Side-chain replacements in a minibinder against a MerR family transcriptional regulator

The target is a MerR family transcriptional regulator from Pseudomonadota, possibly a single domain of the full protein. The site lies near its N-terminus, where helices and loops present small residues and aromatic rings among positively charged side chains.

Target sequence: MYIGRIAALTGCTPKAIRLYESLGLLPEPSRRGTYRFYTPHHVDIVRIIRVAQSAGFKLSELGTVTEEKNRQNRFPLELANAGIEAKRLQVQAQIEALKALDGRLIELKRDINVLFAQPPQPACAT

Starting binder sequence: DSDEELESFAGMIAFIIADDFLEPWMDEVEASGDPEKKKEVEEFIKLYDKAVDDFYDEEEEEQ

A model of the two together, with the target as the first chain:
């Protein structure tokens, strides 16, 4: 498939897809004539890269996985899983911090309403 | 915004449909061995590639 179809199927821009190729994250596509020709395997890889970026992984972190894949000639599933679990623990800590912040906001709202309580305002004398 | 979403969706669909025509057209041209026909399909792919780039460059600017 040509660039327009893979971009549409993945929601990725052509610039992003070419960047992934240049970083070694996406295998170099074959060419039909002078133009890049992509496979369904390329679509799957681009979709995985987008999911990883949406989860907060940087391209440099993905590059580390790709380098290990090239070194051992197989996808380093244990390395990838360890990275995902580390990210999950980081996110879980952030969730707990945000829950604590929400609790402090509830207390603040209560405290300012007690401190600055006003009696009912009289209706305008009109 | 609904019209922009429909136009964006329509553009992506148009590129998929165009690809559905391009691949068999290139197959036929390669089988023919005719260099003039190959030049014709490659000129169309050049315009297609540019249209895709322009479309997605515009989408990025609207973000």
């Amino acid at each position: 498939m040509y660039i327009g179809r893979i971009a549409a199927l993945t929601g990725c821009t052509p610039k992003a897809i070419r960047l992934y190729e240049s970083l070694g994250l996406l295998p170099e596509p074959s060419r039909r004539g002078t133009y890049r020709f992509y496979t369904p395997h390329h679509v799957d890889i681009v979709r995985i890269i987008r999911v990883a970026q949406s989860a907060g992984f940087k391209l440099s972190e993905l590059g580390t996985v790709t380098e290990e894949k090239n070194r051992q000639n197989r996808f380093p599933l244990e390395l990838a899983n360890a990275g995902i679990e580390a990210k999950r623990l980081q996110v879980q800590a952030q969730i707990e911090a945000l829950k604590a912040l929400d609790g402090r906001l509830i207390e603040l709202k209560r405290d300012i309403n007690v401190l600055f309580a006003q009696p009912p305002q009289p209706a305008c004398a009109t | 915004d609904s019209d922009e979403e429909l136009e964006s969706f329509a553009g992506m669909i148009a590129f998929i449909i165009a690809d559905d025509f391009l691949e068999p057209w290139m197959d036929e041209v390669e089988a023919s061995g005719d260099p003039e026909k190959k030049k014709e399909v490659e000129e169309f792919i050049k315009l297609y590639d540019k249209a895709v780039d322009d479309f997605y460059d515009e989408e990025e600017e609207e973000q």

The binder has 63 residues, arranged as two helices and an acidic tail. Its first helix lies against target M1, Y2, G4, R5 and A8 and reaches R32 and F37. The second shares part of that surface and extends to target A7, T13, P14, R18 and Y35. All structures and outcomes here come from a computed prediction of the interface, not from measurement. Each design is compared with its parent, the best sequence up to that point.

The first design makes the replacement D19→S in the first helix. The aspartate rests against target M1 and R5, forms a salt bridge with R5 and hydrogen-bonds to the backbone of Y2. Predicted binding is weaker, and the binder has no reliable placement. Serine is shorter and uncharged, so it probably cannot hold the arginine and the backbone together.

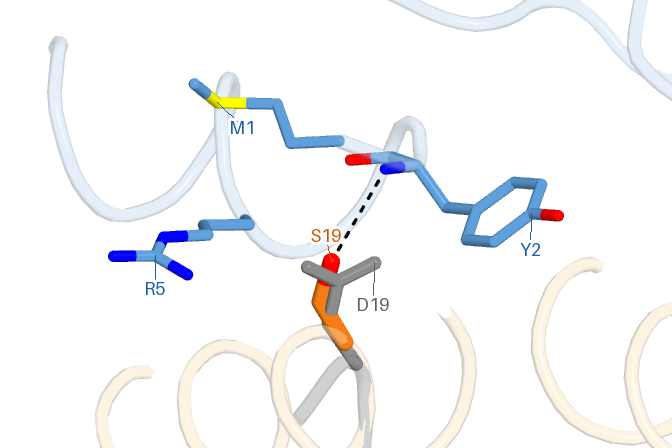
D19→S beside target M1, Y2 and R5, with the old side chain in gray, the new one in orange and target residues in blue. Throughout, dashed lines are the polar contacts of just the one model drawn; the discussion ignores those that don't recur across predictions.

The next design combines D19→S with D20→E, changing both of the aspartates that pair with target R5. Predicted affinity falls sharply, and the pose is uncertain. A longer acid at position 20 apparently cannot make up for the loss of D19.

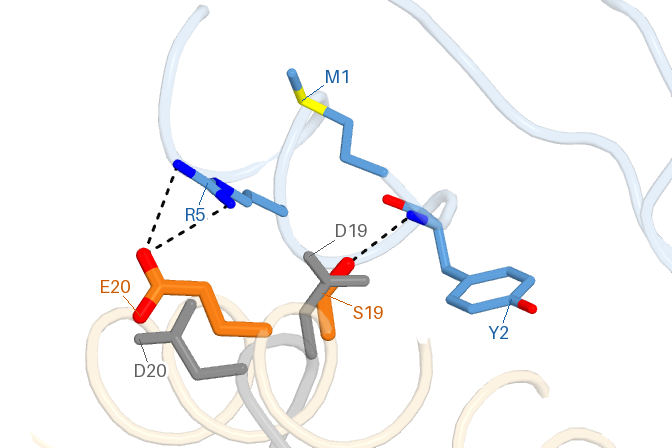
D19→S and D20→E with target M1, Y2 and R5.

D20→E is then paired with D53→Y in the second helix. In the parent, D20 forms a salt bridge with target R5, and D53 with target R18. Predicted binding is much stronger, and this design becomes the parent. E20 keeps the bridge to R5, while Y53 gives up R18 and lies against target P14. Binder E58 gains hydrogen bonds to target T13 and the K15 backbone, and binder E23 meets target M1. Meanwhile, binder Y48 loses its hydrogen bond to the target G4 backbone, and binder E60 stops packing against T13. An aromatic face suits a proline ring and may help seat this end of the binder, though neither replacement is tested alone.

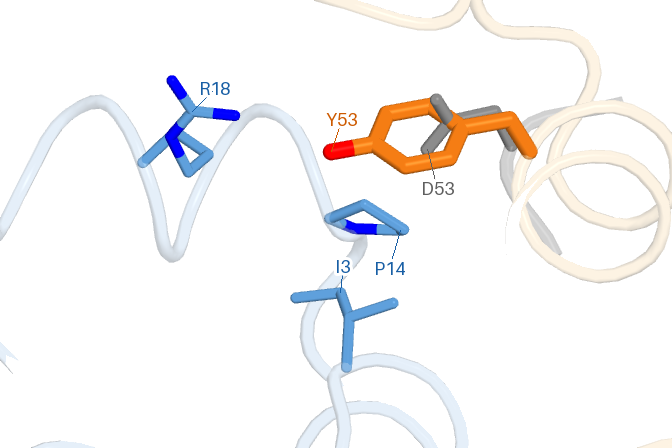
D53→Y with target I3, P14 and R18.

E23→L and E42→M exchange two acids for hydrophobic residues. In the new parent, E23 touches target M1 and F37 and pairs with R5, while E42 only grazes target G33 and T34. The design scores far below the parent and has no dependable pose. Losing the charge at position 23 is a plausible cause, but E42→M may contribute.

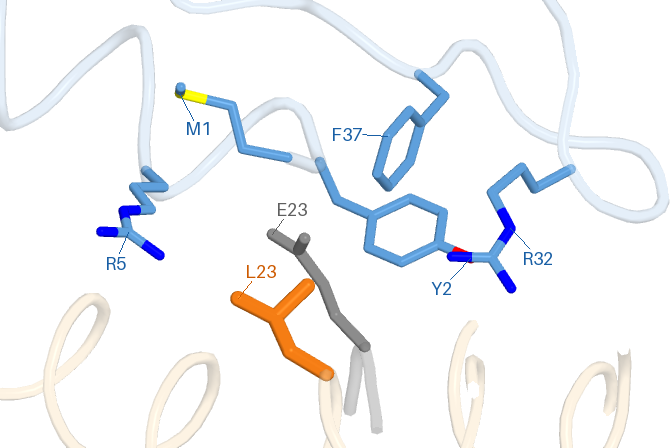
E23→L, overlaid on the parent's pose, with target M1, Y2, R5, R32 and F37.

V52→Y puts an aromatic ring where valine sits against target I3 and G4. Predicted affinity drops steeply, leaving the binder's position unresolved. Glycine has no side chain and lets a helix approach closely, so there may be too little room for tyrosine.

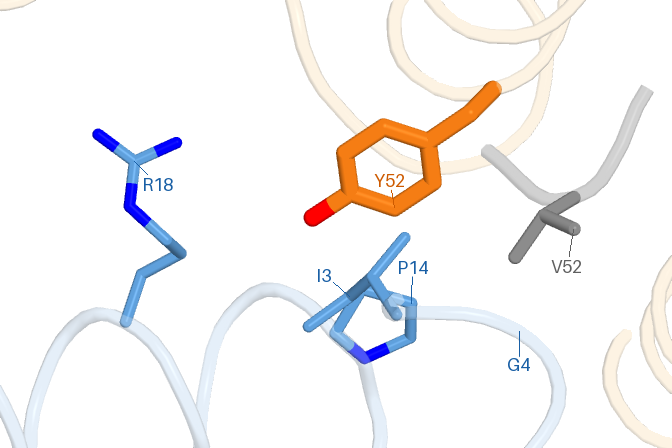
V52→Y with target I3, G4, P14 and R18.

V52→M offers the same patch, target I3 and G4, a flexible and unbranched side chain. This too is predicted to impair binding severely, with no trustworthy pose. Since methionine is still hydrophobic, the two results suggest that valine's compact shape is what fits here.

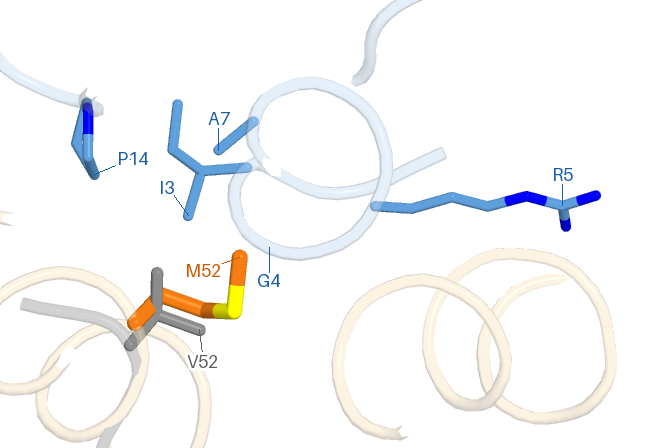
V52→M, overlaid on the parent's pose, with target I3, G4, R5, A7 and P14.

D19→A comes together with E58→R. D19 contacts target M1, R5 and the Y2 backbone, while E58, in the tail, hydrogen-bonds to target T13 and the K15 backbone. Predicted binding is far weaker, and new contacts cannot be assigned. Neither new side chain can accept hydrogen bonds as a carboxylate does, and arginine would bring positive charge near target K15, so either replacement could be responsible.

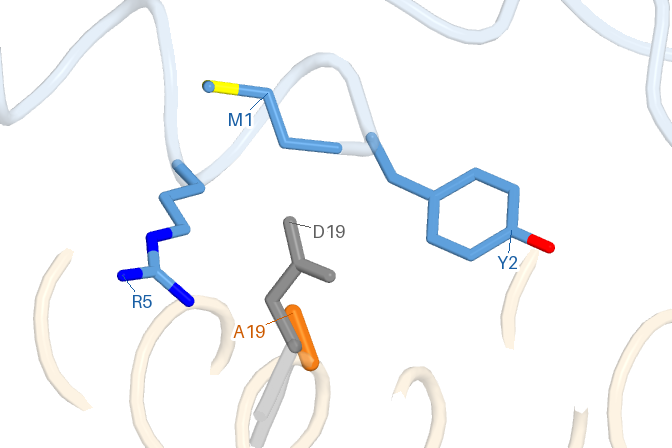
D19→A with target M1, Y2 and R5.

L22→G and I45→R change residues that both lie against target Y2, with I45 also touching target Y35. The pair scores far below the parent, without a settled placement. Glycine removes a hydrophobic side chain and tends to loosen a helix, while arginine brings charge into a hydrophobic contact. Their effects cannot be separated here.

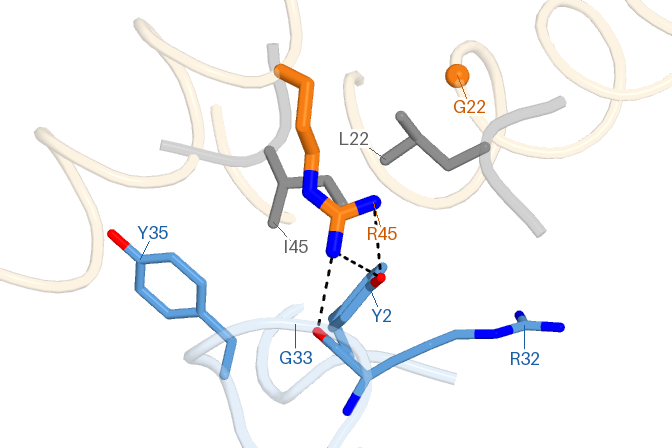
L22→G and I45→R with target Y2, R32, G33 and Y35.

Another design carries E23→K and E58→Y. E23 lies by target M1, F37 and R5, and E58 by target T13 and K15. Predicted affinity falls a long way, and the arrangement of the complex is uncertain. Lysine would turn attraction to R5 into repulsion, and tyrosine probably cannot reproduce the hydrogen bonds of E58.

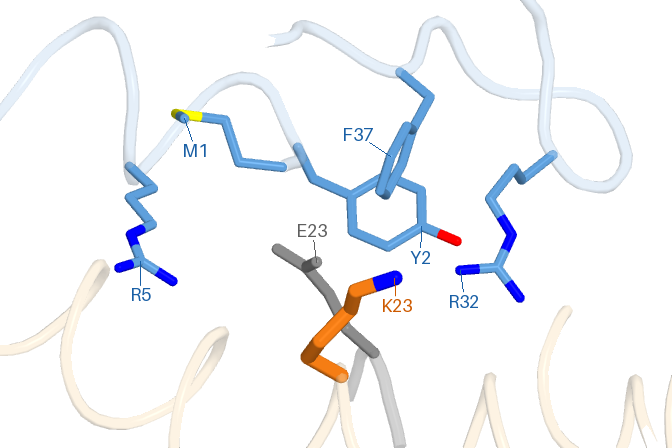
E23→K, overlaid on the parent's pose, with target M1, Y2, R5, R32 and F37.

E23→W is tried with Y56→L. The glutamate again starts beside target M1, F37 and R5, while the tyrosine covers target A7, T13 and P14. The result is much weaker predicted binding, with no clear pose. Lost charge or added bulk at position 23 could explain it, as could the smaller surface of leucine at 56.

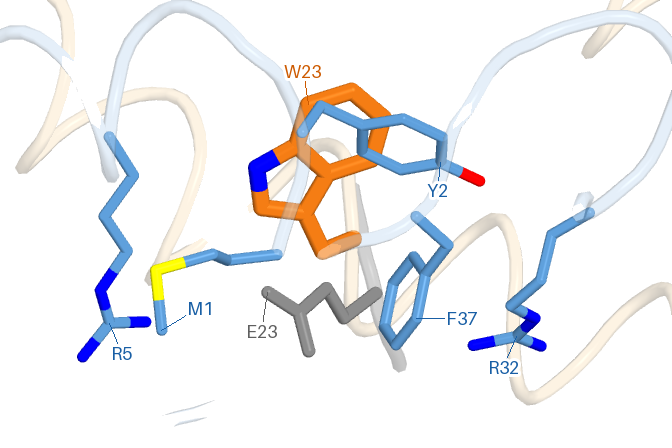
E23→W, overlaid on the parent's pose, with target M1, Y2, R5, R32 and F37.

E20→F and Q63→N alter a salt-bridge partner of target R5 and the binder's terminal residue, which touches target Y35. Together they are predicted to impair binding greatly, and the binder cannot be placed with confidence. Removing the acid is the more drastic chemical change, although the shorter amide at 63 may also matter.

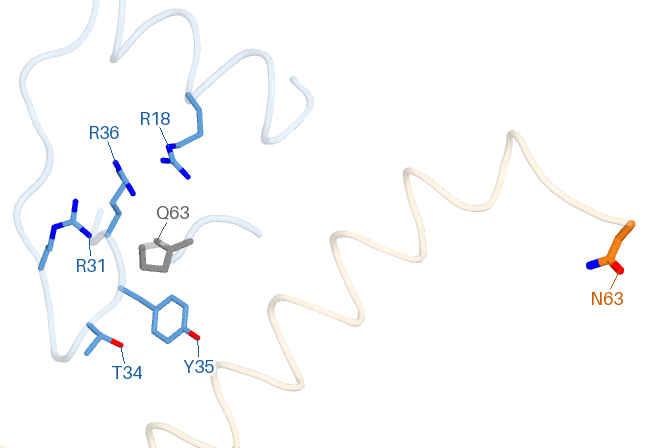
Q63→N, overlaid on the parent's pose, with target R18, R31, T34, Y35 and R36.

E20→W changes that partner of target R5 on its own. It scores far below the parent and yields no reliable structure for the complex. Tryptophan can stack against arginine, but this position appears to be better served by a negative charge.

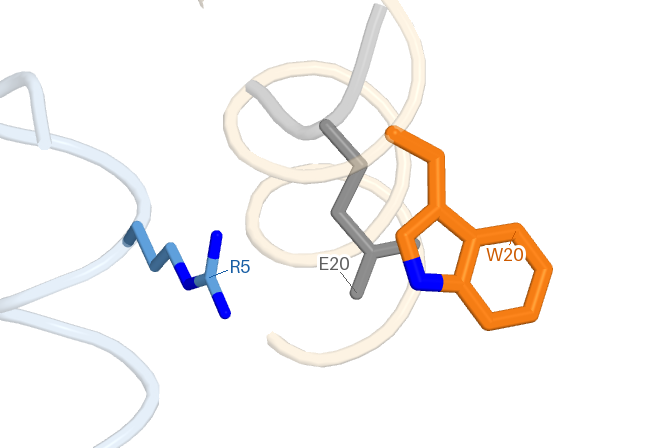
E20→W, overlaid on the parent's pose, with target R5.

E58→F replaces the glutamate that lies against target K15 and hydrogen-bonds to its backbone and to T13. Predicted binding weakens greatly, and the pose is in doubt. Phenylalanine's side chain cannot make those bonds, which suggests that the acid matters and fits the earlier designs with arginine or tyrosine here.

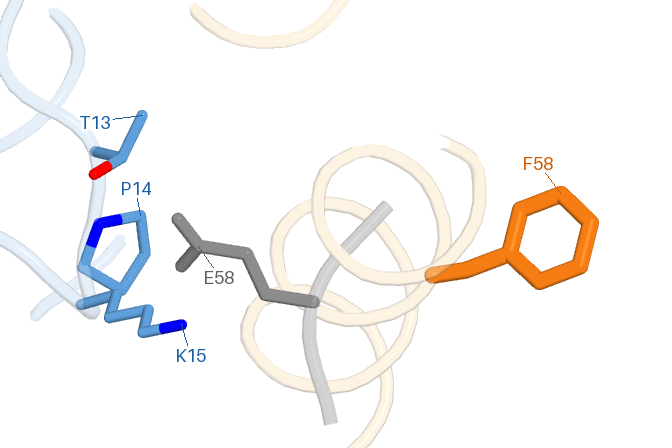
E58→F with target T13, P14 and K15.

Y53→H puts a smaller ring in place of the tyrosine on target P14. Predicted affinity is essentially unchanged, and the parent keeps Y53. Histidine still lies on P14 and adds a hydrogen bond to target R18, while binder E58 gains contact with P14 and a salt bridge to R18. Binder L22 and V52 lose their contacts with target Y2 and I3, respectively. The gains and losses may cancel, and either ring seems able to cover the proline.

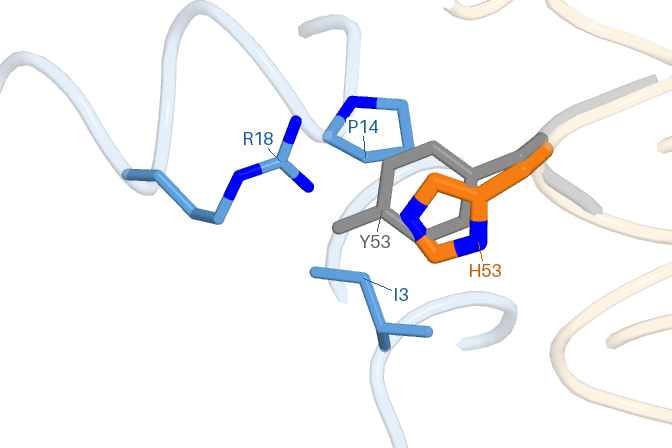
Y53→H with target I3, P14 and R18.

E20→N and D27→P replace first-helix acids that form salt bridges with target R5 and R32, respectively. Predicted affinity falls heavily, and no dependable pose emerges. Both charges are gone, and proline may also distort the helix because it lacks a backbone amide hydrogen.

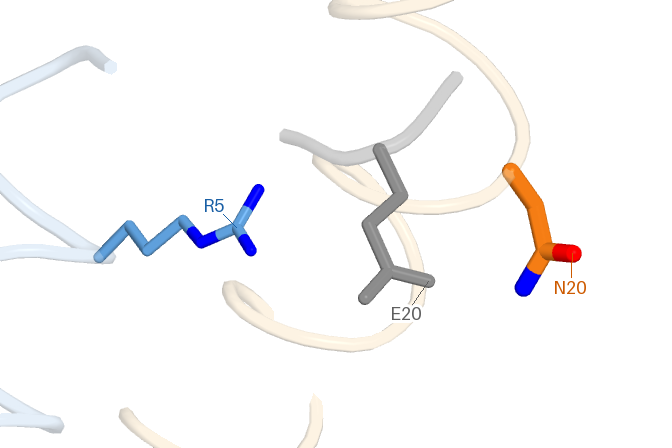
E20→N, overlaid on the parent's pose, with target R5.

L22→I swaps the leucine against target Y2 for its isomer. The design scores far below the parent, with its placement unresolved. The contacts do not explain so large an effect, since the Y53→H design loses this same contact at no overall cost. Branching next to the backbone may disturb the binder's own packing.

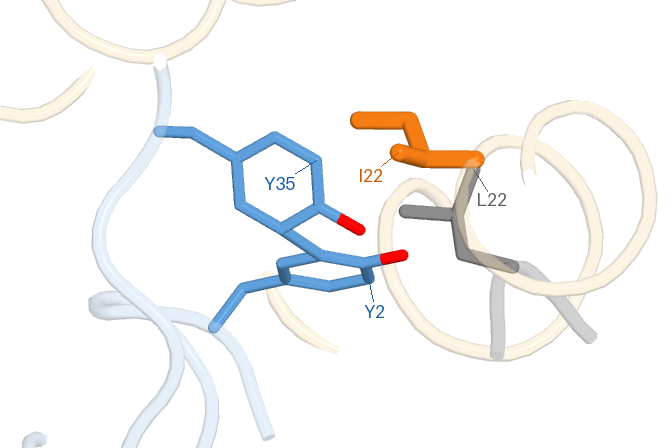
L22→I with target Y2 and Y35.

Y56→F removes the hydroxyl from the ring that covers target A7, T13 and P14. Predicted binding is far weaker, and the complex has no well-defined pose. Y56 shows no hydrogen bond to the target in the parent, so the reason is unclear. The hydroxyl, which leucine also lacks, may help fill or orient this contact.

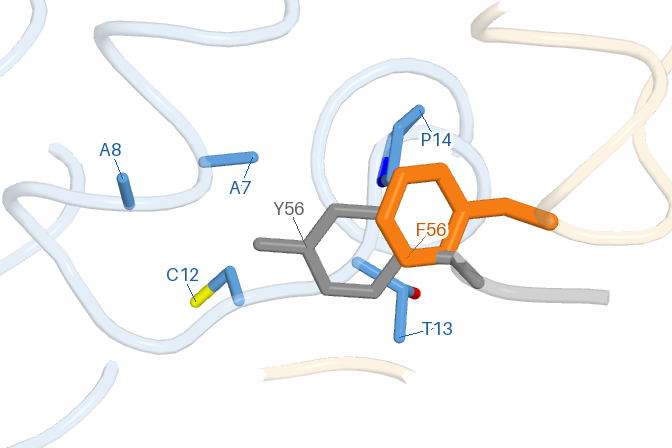
Y56→F with target A7, A8, C12, T13 and P14.

P24→T replaces a first-helix proline that has no consistent contact with the target. Predicted affinity rises, and this design becomes the parent. Threonine makes no lasting contact either. Elsewhere, binder E62 gains a backbone hydrogen bond to target R36, while binder L22 and E23 lose their packing against target Y2 and M1. The benefit is probably indirect: restoring a backbone amide hydrogen may make the helix more regular and adjust how the binder sits.

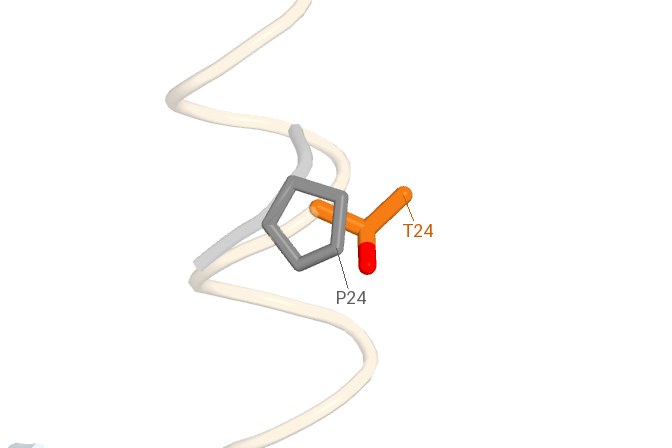
P24→T, with no target residue near enough to be drawn.

Y56→L is now combined with E62→Y. Y56 covers target A7, T13 and P14, and E62 makes backbone hydrogen bonds to target R18 and R36. The design scores far below the parent and is not carried forward. L56 retains only P14, and Y62 has no stable contact with the target. Binder E58 loses its hydrogen bonds to target T13 and K15, along with its packing on T13. Binder Y53 gains a hydrogen bond to R18 and binder D57 meets K15, but these apparently do not compensate. Reduced coverage at 56 and a loosened tail may both contribute.

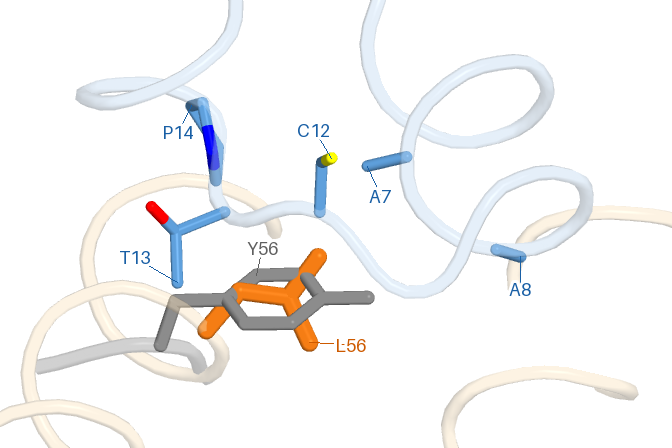
Y56→L with target A7, A8, C12, T13 and P14.

The best design overall carries D20→E, P24→T and D53→Y, and its predicted binding is much stronger than that of the starting binder, with a confidently modelled interface.

Final binder sequence: DSDEELESFAGMIAFIIADEFLETWMDEVEASGDPEKKKEVEEFIKLYDKAVYDFYDEEEEEQ

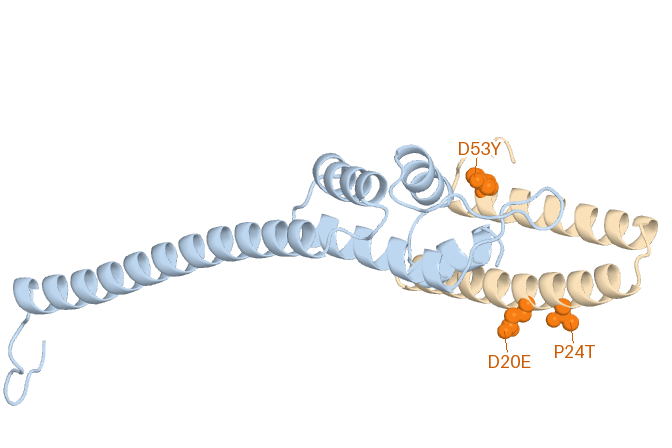
The whole final complex, with the target in pale blue, the binder in pale orange and the side chains that differ from the start as orange spheres.

For this target, the predictions favor acidic side chains facing its arginines and exposed backbone. Single replacements support an aspartate at binder position 19 for target R5 and the Y2 backbone, and a glutamate at 58 for target T13 and K15. They also support an acid at 20, although its salt bridge is not among the final contacts. In the final model, binder D27 and E30 pair with target R32, binder E61 pairs with target R18, binder E23 lies on target Y2 and F37, and binder E62 makes backbone bonds to target R18 and R36. None of these five is tested alone.

Among the packing residues, the predictions favor a compact valine at 52 over target G4, tyrosine at 56 across target A7, T13 and P14, and a tyrosine or histidine ring at 53 against P14. They also prefer leucine at 22 and threonine over proline at 24, possibly for the sake of the binder's own fold. Binder M12, F15, I16, I45 and Y48 cover the surface around target Y2, G4, A8 and Y35, though their individual importance is untested. The changes to avoid, on this computed evidence, are removing the acids at 19, 20 or 58, enlarging 52, trimming 56 and placing proline within the first helix. Even replacements as conservative as L22→I and Y56→F can carry a large predicted cost.